Biochemist: The target is a bacterial VOC domain-containing protein: MLISRIDHISIAVEDHARAERFFRDVLGVVPGMEGSDPITKFFWQVFSAGDLSRLEIISPTGPGSFLDGFLKSRQGGVHHITFQTPDIARAMDHLKKNGVPFFGYHEYAEWYWKELFIHPRDAFGVLIQIAEFNANDWLSNDVKLPEGTKWRVDGTETGATLTLAHPGGGKASVTLDRQEIAELIAALKKCS

The starting nanobody, numbered sequentially along its chain, is: EVQLQASGGGLVQAGGSLRLSCAASRSISGIFLRGWYRQAPGKQRELVASIFGEDDTYYPDSVKGRFAISRDNAENTVYLQMNSLKPEDTAVYYCNTFNLGLEDFWGQGTQVTVSS

Modelled complex:
């Protein structure tokens, strides 16, 4: 299997702060990790939606950015779509076997991020990024339930439901029976 | 800006060989090689060799078996080895690169002339 999920859509913009306000404050995506690359001269920032899908905003940090050509006749647009693969080496072999050109293989060992790209010429006008990474390294740590807590426990007839704030702004729940509750309490006590 | 310098062209007799090179003015990090193109007078520019992935190459039938593309990342240079040259190989040869903004960069061409 080449692709496990669609990870994010990346939108290139000239005015990062204005775009962030629009997506975060108006559309309600949740901020996550951010960074910059001084060689290619761009700033990137990822956001999460409620279903774990992500949005990325990328913007130039100065003249000579690779984004200059993309943005020269527009204030913004969809730059690429990112697909997650569990194994980029197998993905590369699969692309080769199917005669699909790709480029830009690179490993960022410090982030456990490996990537390659398929040019829009070979992908119906869409720049495709294929990446292998640990998705948890890119999640926001600031997500809370509406009541301001990271978690909630509600009793049921046969146990409890544990609800966690989801990094995408939603929630995730697991139902535990009484034996599972006892096991979780014991596990948590080992960390106290 | 990246500046591409193509060289190695010249006059050669049919059956001869030439090696073209294309050097970038700085590191090719963030700049990706597409390949070599040629353009004869009155004709459209055509691909003659491309390199993709890490080591994968493509050649059209007109040059397959005679041309070989390679690269040297330490020297920021890509090469085109042309063997068994024919008069119909006469053209200006260009190297092409691009970045993630999908802006193409073309080298200045180098003339290859194959005499019969």
């Amino acid at each position: 299997m080449l692709i496990s999920r669609i990870d994010h859509i990346s939108i290139a913009v000239e005015d990062h702060a204005r775009a962030e306000r629009f997506f975060r404050d108006v559309l309600g995506v949740v901020p996550g990790m951010e960074g910059s690359d001084p060689i290619t001269k761009f700033f990137w920032q990822v956001f999460s939606a409620g279903d774990l899908s992500r949005l990325e905003i990328i913007s130039p940090t100065g003249p000579g950015s690779f984004l200059d050509g993309f943005l020269k006749s527009r204030q913004g647009g969809v730059h690429h779509i990112t697909f997650q693969t569990p194994d980029i080496a197998r993905a590369m072999d699969h692309l080769k076997k199917n005669g699909v050109p790709f480029f830009g293989y690179h490993e960022y060992a410090e982030w456990y991020w490996k990537e390659l790209f398929i040019h829009p010429r070979d992908a119906f006008g869409v720049l495709i990024q294929i990446a292998e990474f640990n998705a948890n390294d890119w999640l926001s740590n600031d997500v809370k339930l509406p009541e301001g807590t990271k978690w909630r426990v509600d009793g049921t007839e046969t146990g409890a439901t544990l609800t966690l704030a989801h990094p995408g702004g939603g929630k995730a729940s697991v139902t535990l029976d009484r034996q599972e509750i006892a096991e979780l309490i014991a596990a948590l006590k080992k960390c106290s | 800006e990246v500046q591409l310098q193509a060289s190695g062209g010249g006059l050669v007799q049919a059956g001869g060989s030439l090696r073209l090179s294309c050097a970038a003015s700085r590191s090719i990090s963030g700049i990706f090689l597409r390949g070599w193109y040629r353009q004869a007078p009155g004709k459209q520019r055509e691909l003659v060799a491309s390199i993709f992935g890490e080591d994968d190459t493509y050649y059209p039938d007109s040059v397959k078996g005679r041309f070989a593309i390679s690269r040297d990342n330490a020297e920021n240079t890509v090469y085109l080895q042309m063997n068994s040259l024919k008069p119909e190989d006469t053209a200006v040869y260009y190297c092409n690169t691009f970045n993630l903004g999908l802006e193409d960069f073309w080298g200045q061409g180098t003339q290859v002339t194959v005499s019969s």

Structural biologist: Every structure and outcome here comes from prediction, with nothing measured in a lab.

Biochemist: What does the first mutation, Leu102Ile in the binder's CDR3, do?

Structural biologist: It underperforms the starting design in silico. Leucine packs against target His119, Pro120 and Leu127, whereas the isoleucine variant cannot be placed reliably. Both are hydrophobic, so branching next to the backbone may be the problem.

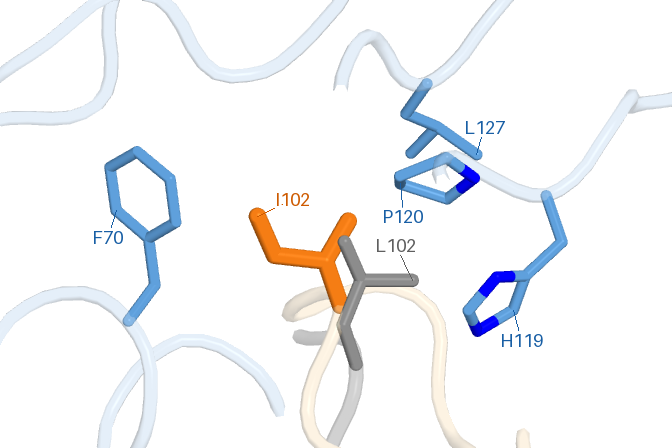
Leu102Ile, with the old side chain gray, the new one orange, and target Phe70, His119, Pro120 and Leu127 blue. In every panel, a dashed line is a polar contact in that particular model; the description keeps to bonds found in a majority of the models.

Biochemist: And Glu54Ile, in CDR2?

Structural biologist: Predicted affinity increases greatly, making this the incumbent. Glutamate has no stable partner, while isoleucine rests on target Met92 and Tyr105. Binder Arg34 also gains packing against target Arg121. Shedding a charge beside that largely nonpolar patch may matter as much as the new contacts.

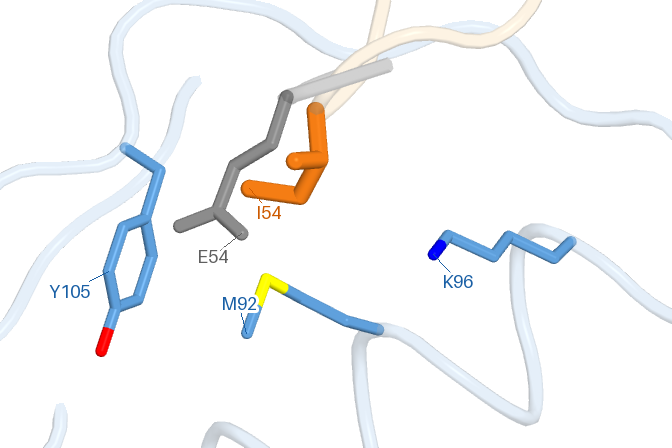
Glu54Ile with target Met92, Lys96 and Tyr105.

Biochemist: How does Gly30Val in CDR1 compare?

Structural biologist: It scores level with the incumbent and is not kept. Valine packs on target Thr40, which glycine only grazes, and binder Ile28 reaches target Ile39. Extra contact here apparently adds little.

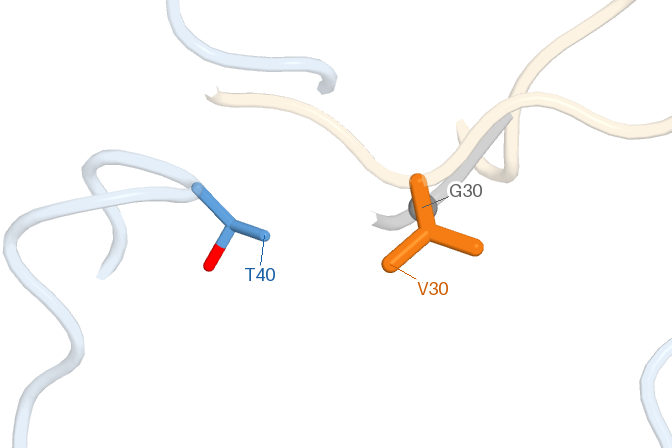
Gly30Val beside target Thr40.

Biochemist: What about Phe98Leu with Asn99Leu, in CDR3?

Structural biologist: The pair brings a large predicted loss. In the incumbent, Phe98 lies against target Phe103 and His119, and Asn99 against target Phe66. The variant has no dependable binding mode. Losing an aromatic ring or a polar amide could each hurt, and this round cannot separate them.

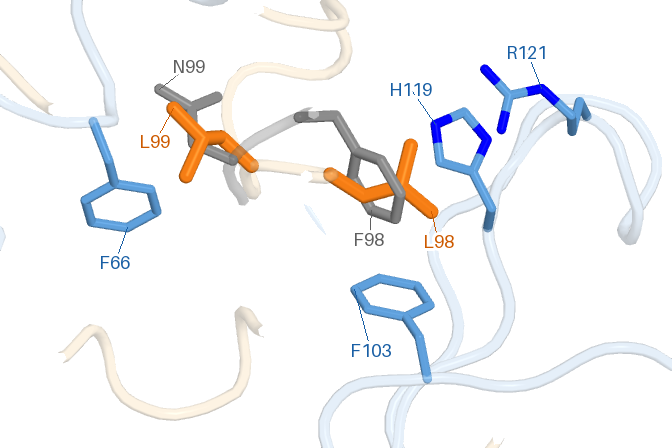
Phe98Leu and Asn99Leu with target Phe66, Phe103, His119 and Arg121.

Biochemist: Next is Arg34Leu, in CDR1.

Structural biologist: It is predicted to be harmless, without displacing the incumbent. Arginine packs on target Arg121 despite their like charges, while leucine makes no lasting contact. The binder shifts: its Leu33 meets target Phe103, its Leu47 meets target Pro101, and its Tyr37 hydrogen-bonds to target Arg121. Meanwhile binder Phe32 and Phe52 lose contacts, so the changes may cancel.

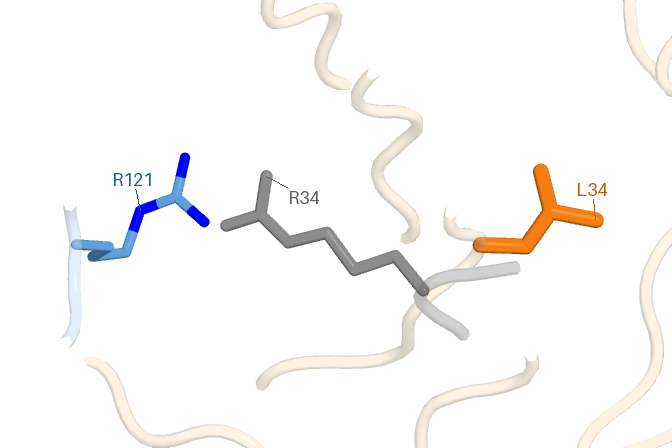
Arg34Leu beside target Arg121.

Biochemist: And Ser29Phe in CDR1 together with Phe52Arg in CDR2?

Structural biologist: They score far below the incumbent. Phe29 packs on target Ile39, which serine only brushes. Arg52 keeps the old ring's contact with target Pro101 and adds a hydrogen bond to the backbone of target Gly99. These contacts don't explain the drop. A charge on a nonpolar surface could be costly, but neither mutation is isolated.

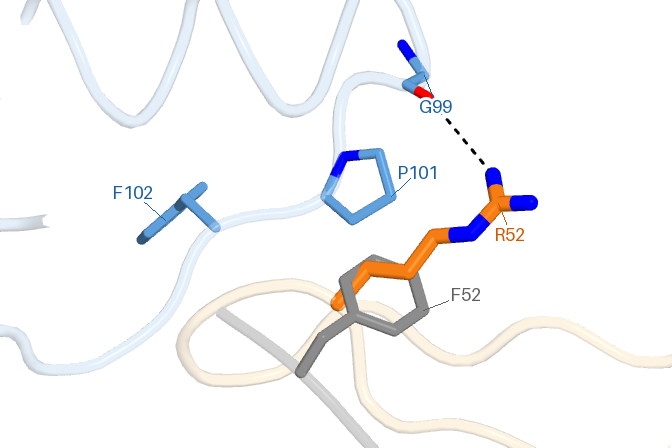
Phe52Arg with target Gly99, Pro101 and Phe102.

Biochemist: What happens with Gly101Ala, in CDR3?

Structural biologist: Predicted affinity decreases sharply. Glycine sits lightly against target Phe66, Phe70 and His79, and with alanine the complex becomes uncertain. There may be no room for a methyl group, or the loop may need a backbone conformation that favors glycine.

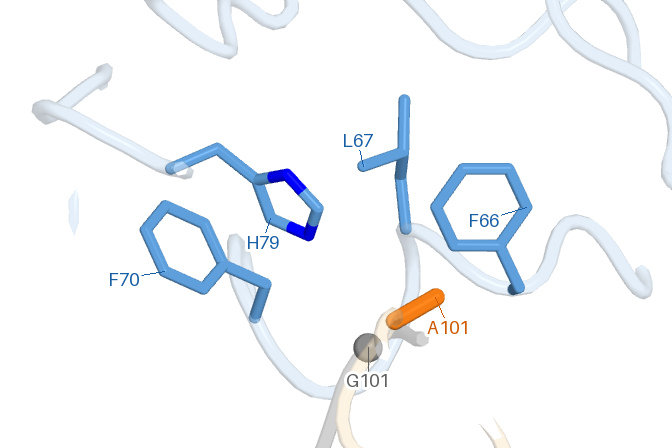
Gly101Ala laid onto the earlier design's pose, with target Phe66, Leu67, Phe70 and His79.

Biochemist: How about Ser29Asn, in CDR1?

Structural biologist: Predicted affinity is essentially unchanged, and the incumbent stays. Serine skims target Ile39 and Thr40, and asparagine skims only the former. One small polar residue seems as good as another at this edge.

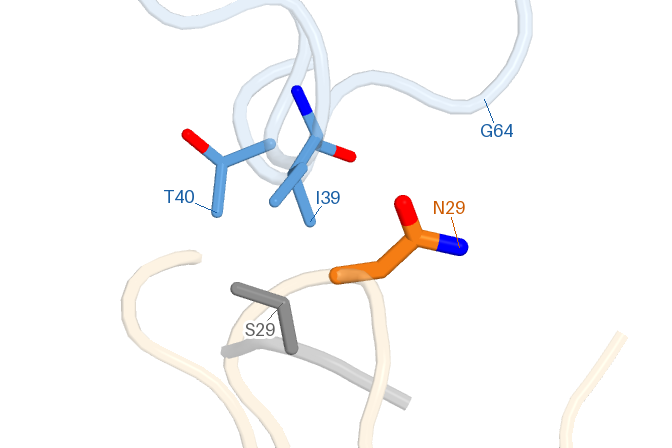
Ser29Asn, with the old binder laid onto the new pose, near target Ile39, Thr40 and Gly64.

Biochemist: Then Gly30Asn in CDR1 with Ile54Glu in CDR2?

Structural biologist: That combination is predicted to be very harmful. The incumbent's Gly30 hardly reaches target Thr40, but its Ile54 packs on target Met92 and Tyr105. The variant finds no convincing placement. Restoring glutamate reverses the earlier predicted gain, making it the likelier cause, though asparagine may contribute.

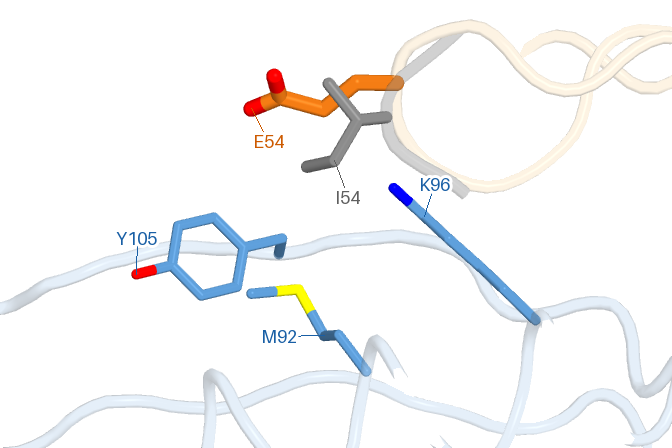
Ile54Glu laid onto the earlier design's pose, with target Met92, Lys96 and Tyr105.

Biochemist: What does Phe98Asn do in CDR3?

Structural biologist: It underperforms badly in silico. The ring that lies on target Phe103 and His119 is gone, and no trustworthy arrangement emerges. This single mutation shows that the position matters, probably because a small polar amide cannot cover those target rings.

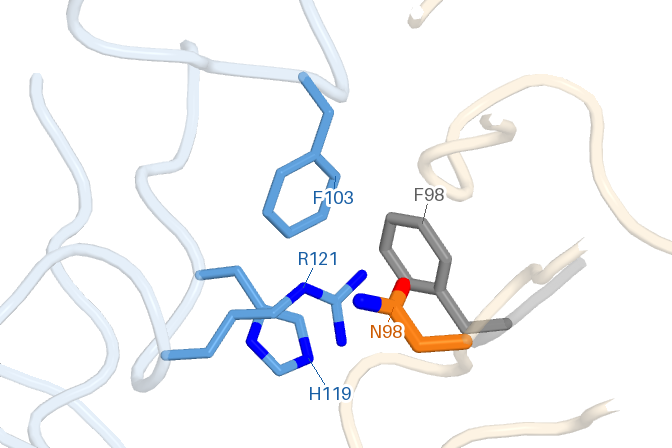
Phe98Asn with target Phe103, His119 and Arg121.

Biochemist: And Leu102Phe, in the same loop?

Structural biologist: It outperforms the incumbent in silico and replaces it, with Ile54 retained. Phenylalanine keeps leucine's contacts with target Pro120 and Leu127, gives up target His119, and reaches target Phe70 and His79. Binder Leu100 now touches target Leu127, and binder Gly101 forms a backbone-to-backbone hydrogen bond with target Phe70. Given the isoleucine result, the site seems to favor hydrophobic bulk held farther from the backbone.

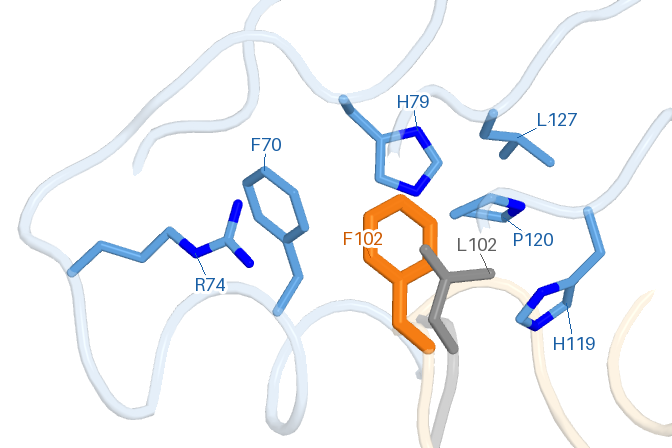
Leu102Phe with target Phe70, Arg74, His79, His119, Pro120 and Leu127.

Biochemist: What comes of Ser29His with Phe32Trp, both in CDR1?

Structural biologist: There is no clear predicted gain or loss, so neither is kept. Histidine packs on target Ile39, where serine only grazes target Thr40. Tryptophan covers target Phe103 and Gly104 just as phenylalanine does. The added bulk appears to be merely tolerated.

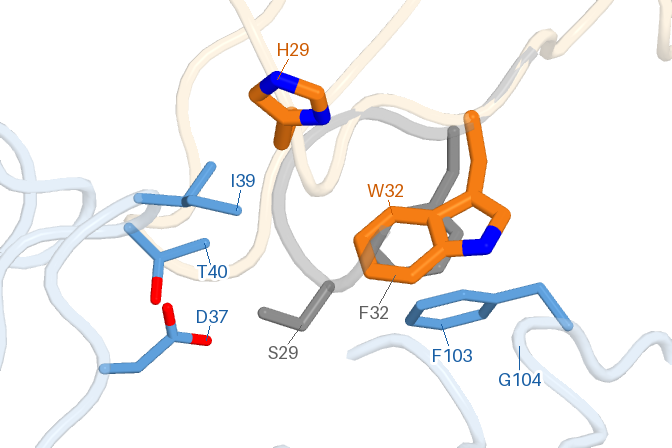
Phe32Trp and Ser29His with target Asp37, Ile39, Thr40, Phe103 and Gly104.

Biochemist: And Ile54Pro in CDR2 with Phe98Trp in CDR3?

Structural biologist: Together they give a predicted gain and become the incumbent. Proline loses isoleucine's hold on target Met92 and Tyr105. Tryptophan keeps target Phe103 and His119 and extends to target Pro120 and Leu127.

The binder also shifts. Its Leu33 settles on target Phe103 and His119, and its Tyr37 hydrogen-bonds to target Arg121. Binder Phe32 leaves target Phe103 and Gly104, and binder Arg34 is no longer near the like charge of target Arg121. The larger ring is a plausible cause, but neither mutation can take the credit alone.

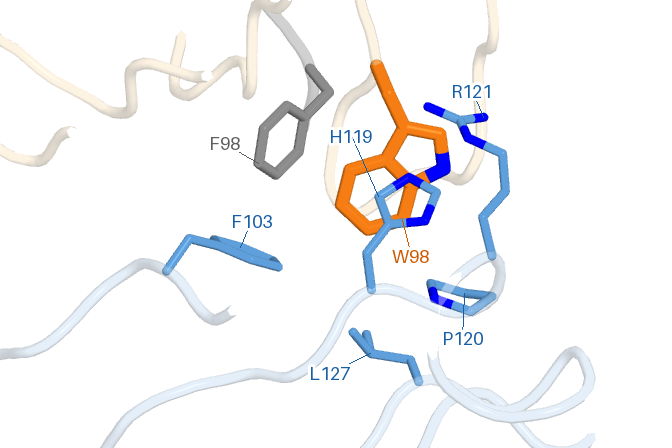
Phe98Trp with target Phe103, His119, Pro120, Arg121 and Leu127.

Biochemist: How does Asp55Ser in CDR2 fare?

Structural biologist: It scores far below the incumbent. Neither residue holds a consistent contact with the target, so the interface offers no explanation. Aspartate might help shape the loop, but that is a guess.

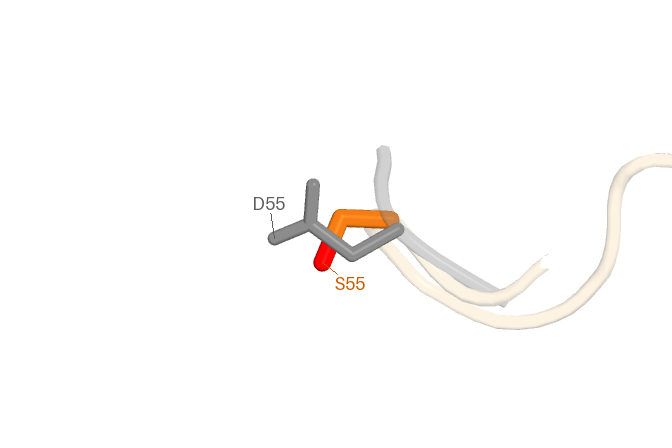
Asp55Ser, with the old binder laid onto the new pose and no target residue close enough to draw.

Biochemist: What about Tyr58Phe, also in CDR2?

Structural biologist: It is predicted to be neutral, and tyrosine stays. Either ring packs on target Val100 and Pro101, suggesting that the hydroxyl contributes little.

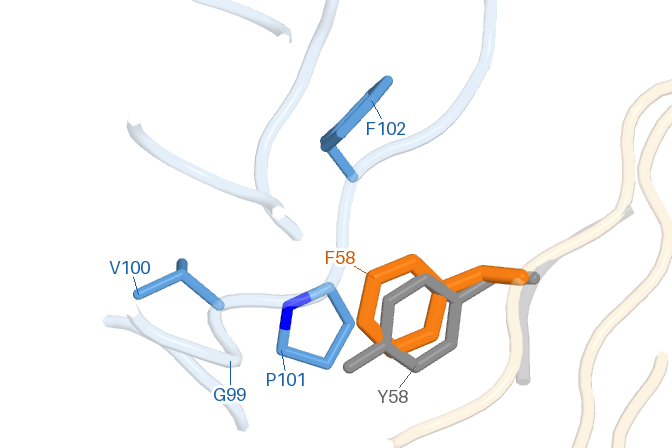
Tyr58Phe with target Gly99, Val100, Pro101 and Phe102.

Biochemist: And Phe52Leu, in that same loop?

Structural biologist: The result is a large predicted loss. In the incumbent, Phe52 lies on target Phe103 and Gly104, while the leucine variant has no well-defined docking. A flat ring probably covers that surface in a way a smaller, branched side chain cannot.

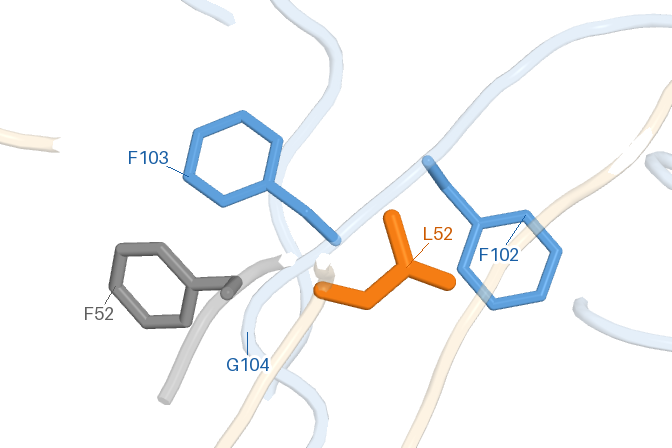
Phe52Leu laid onto the earlier design's pose, with target Phe102, Phe103 and Gly104.

Biochemist: Which design comes out best overall?

Structural biologist: The one carrying Glu54Pro, Phe98Trp and Leu102Phe relative to the start. It scores far above the starting design, and its interface is predicted with confidence. Its sequence is: EVQLQASGGGLVQAGGSLRLSCAASRSISGIFLRGWYRQAPGKQRELVASIFGPDDTYYPDSVKGRFAISRDNAENTVYLQMNSLKPEDTAVYYCNTWNLGFEDFWGQGTQVTVSS

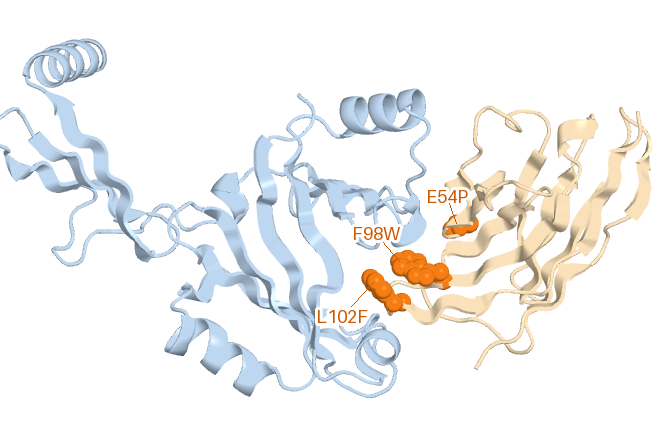
The final complex, with the target pale blue, the binder pale orange, and side chains that differ from the start as orange spheres.

Biochemist: So what does this target want from a binder?

Structural biologist: The predictions favor a hydrophobic, aromatic CDR3. Binder Trp98 covers target Phe103, His119, Pro120 and Leu127, and binder Phe102 packs on the last two plus target Phe70 and His79. Between them, binder Leu100 contacts target Phe66, Phe103 and Leu127, while binder Gly101 makes backbone hydrogen bonds with target Phe66 and Phe70.

In CDR2, they favor phenylalanine at 52, against target Phe103 and Gly104, and accept either tyrosine or phenylalanine at 58, against target Val100 and Pro101. Position 54 fares better with a nonpolar residue, even though the final proline makes no steady contact.

Target Arg121 takes polar partners in the final model: hydrogen bonds from binder Tyr37 and Asn96, and a salt bridge with binder Asp104, though none is tested by mutation.

On the binder, the predictions argue against a small polar residue at 98, even a methyl group at 101, isoleucine at 102, leucine at 52, glutamate at 54 and serine in place of Asp55. Extra contacts from positions 29 and 30 bring no predicted benefit, so the designs that score best are those that fill the target's aromatic surface with large rings while keeping the CDR3 glycine.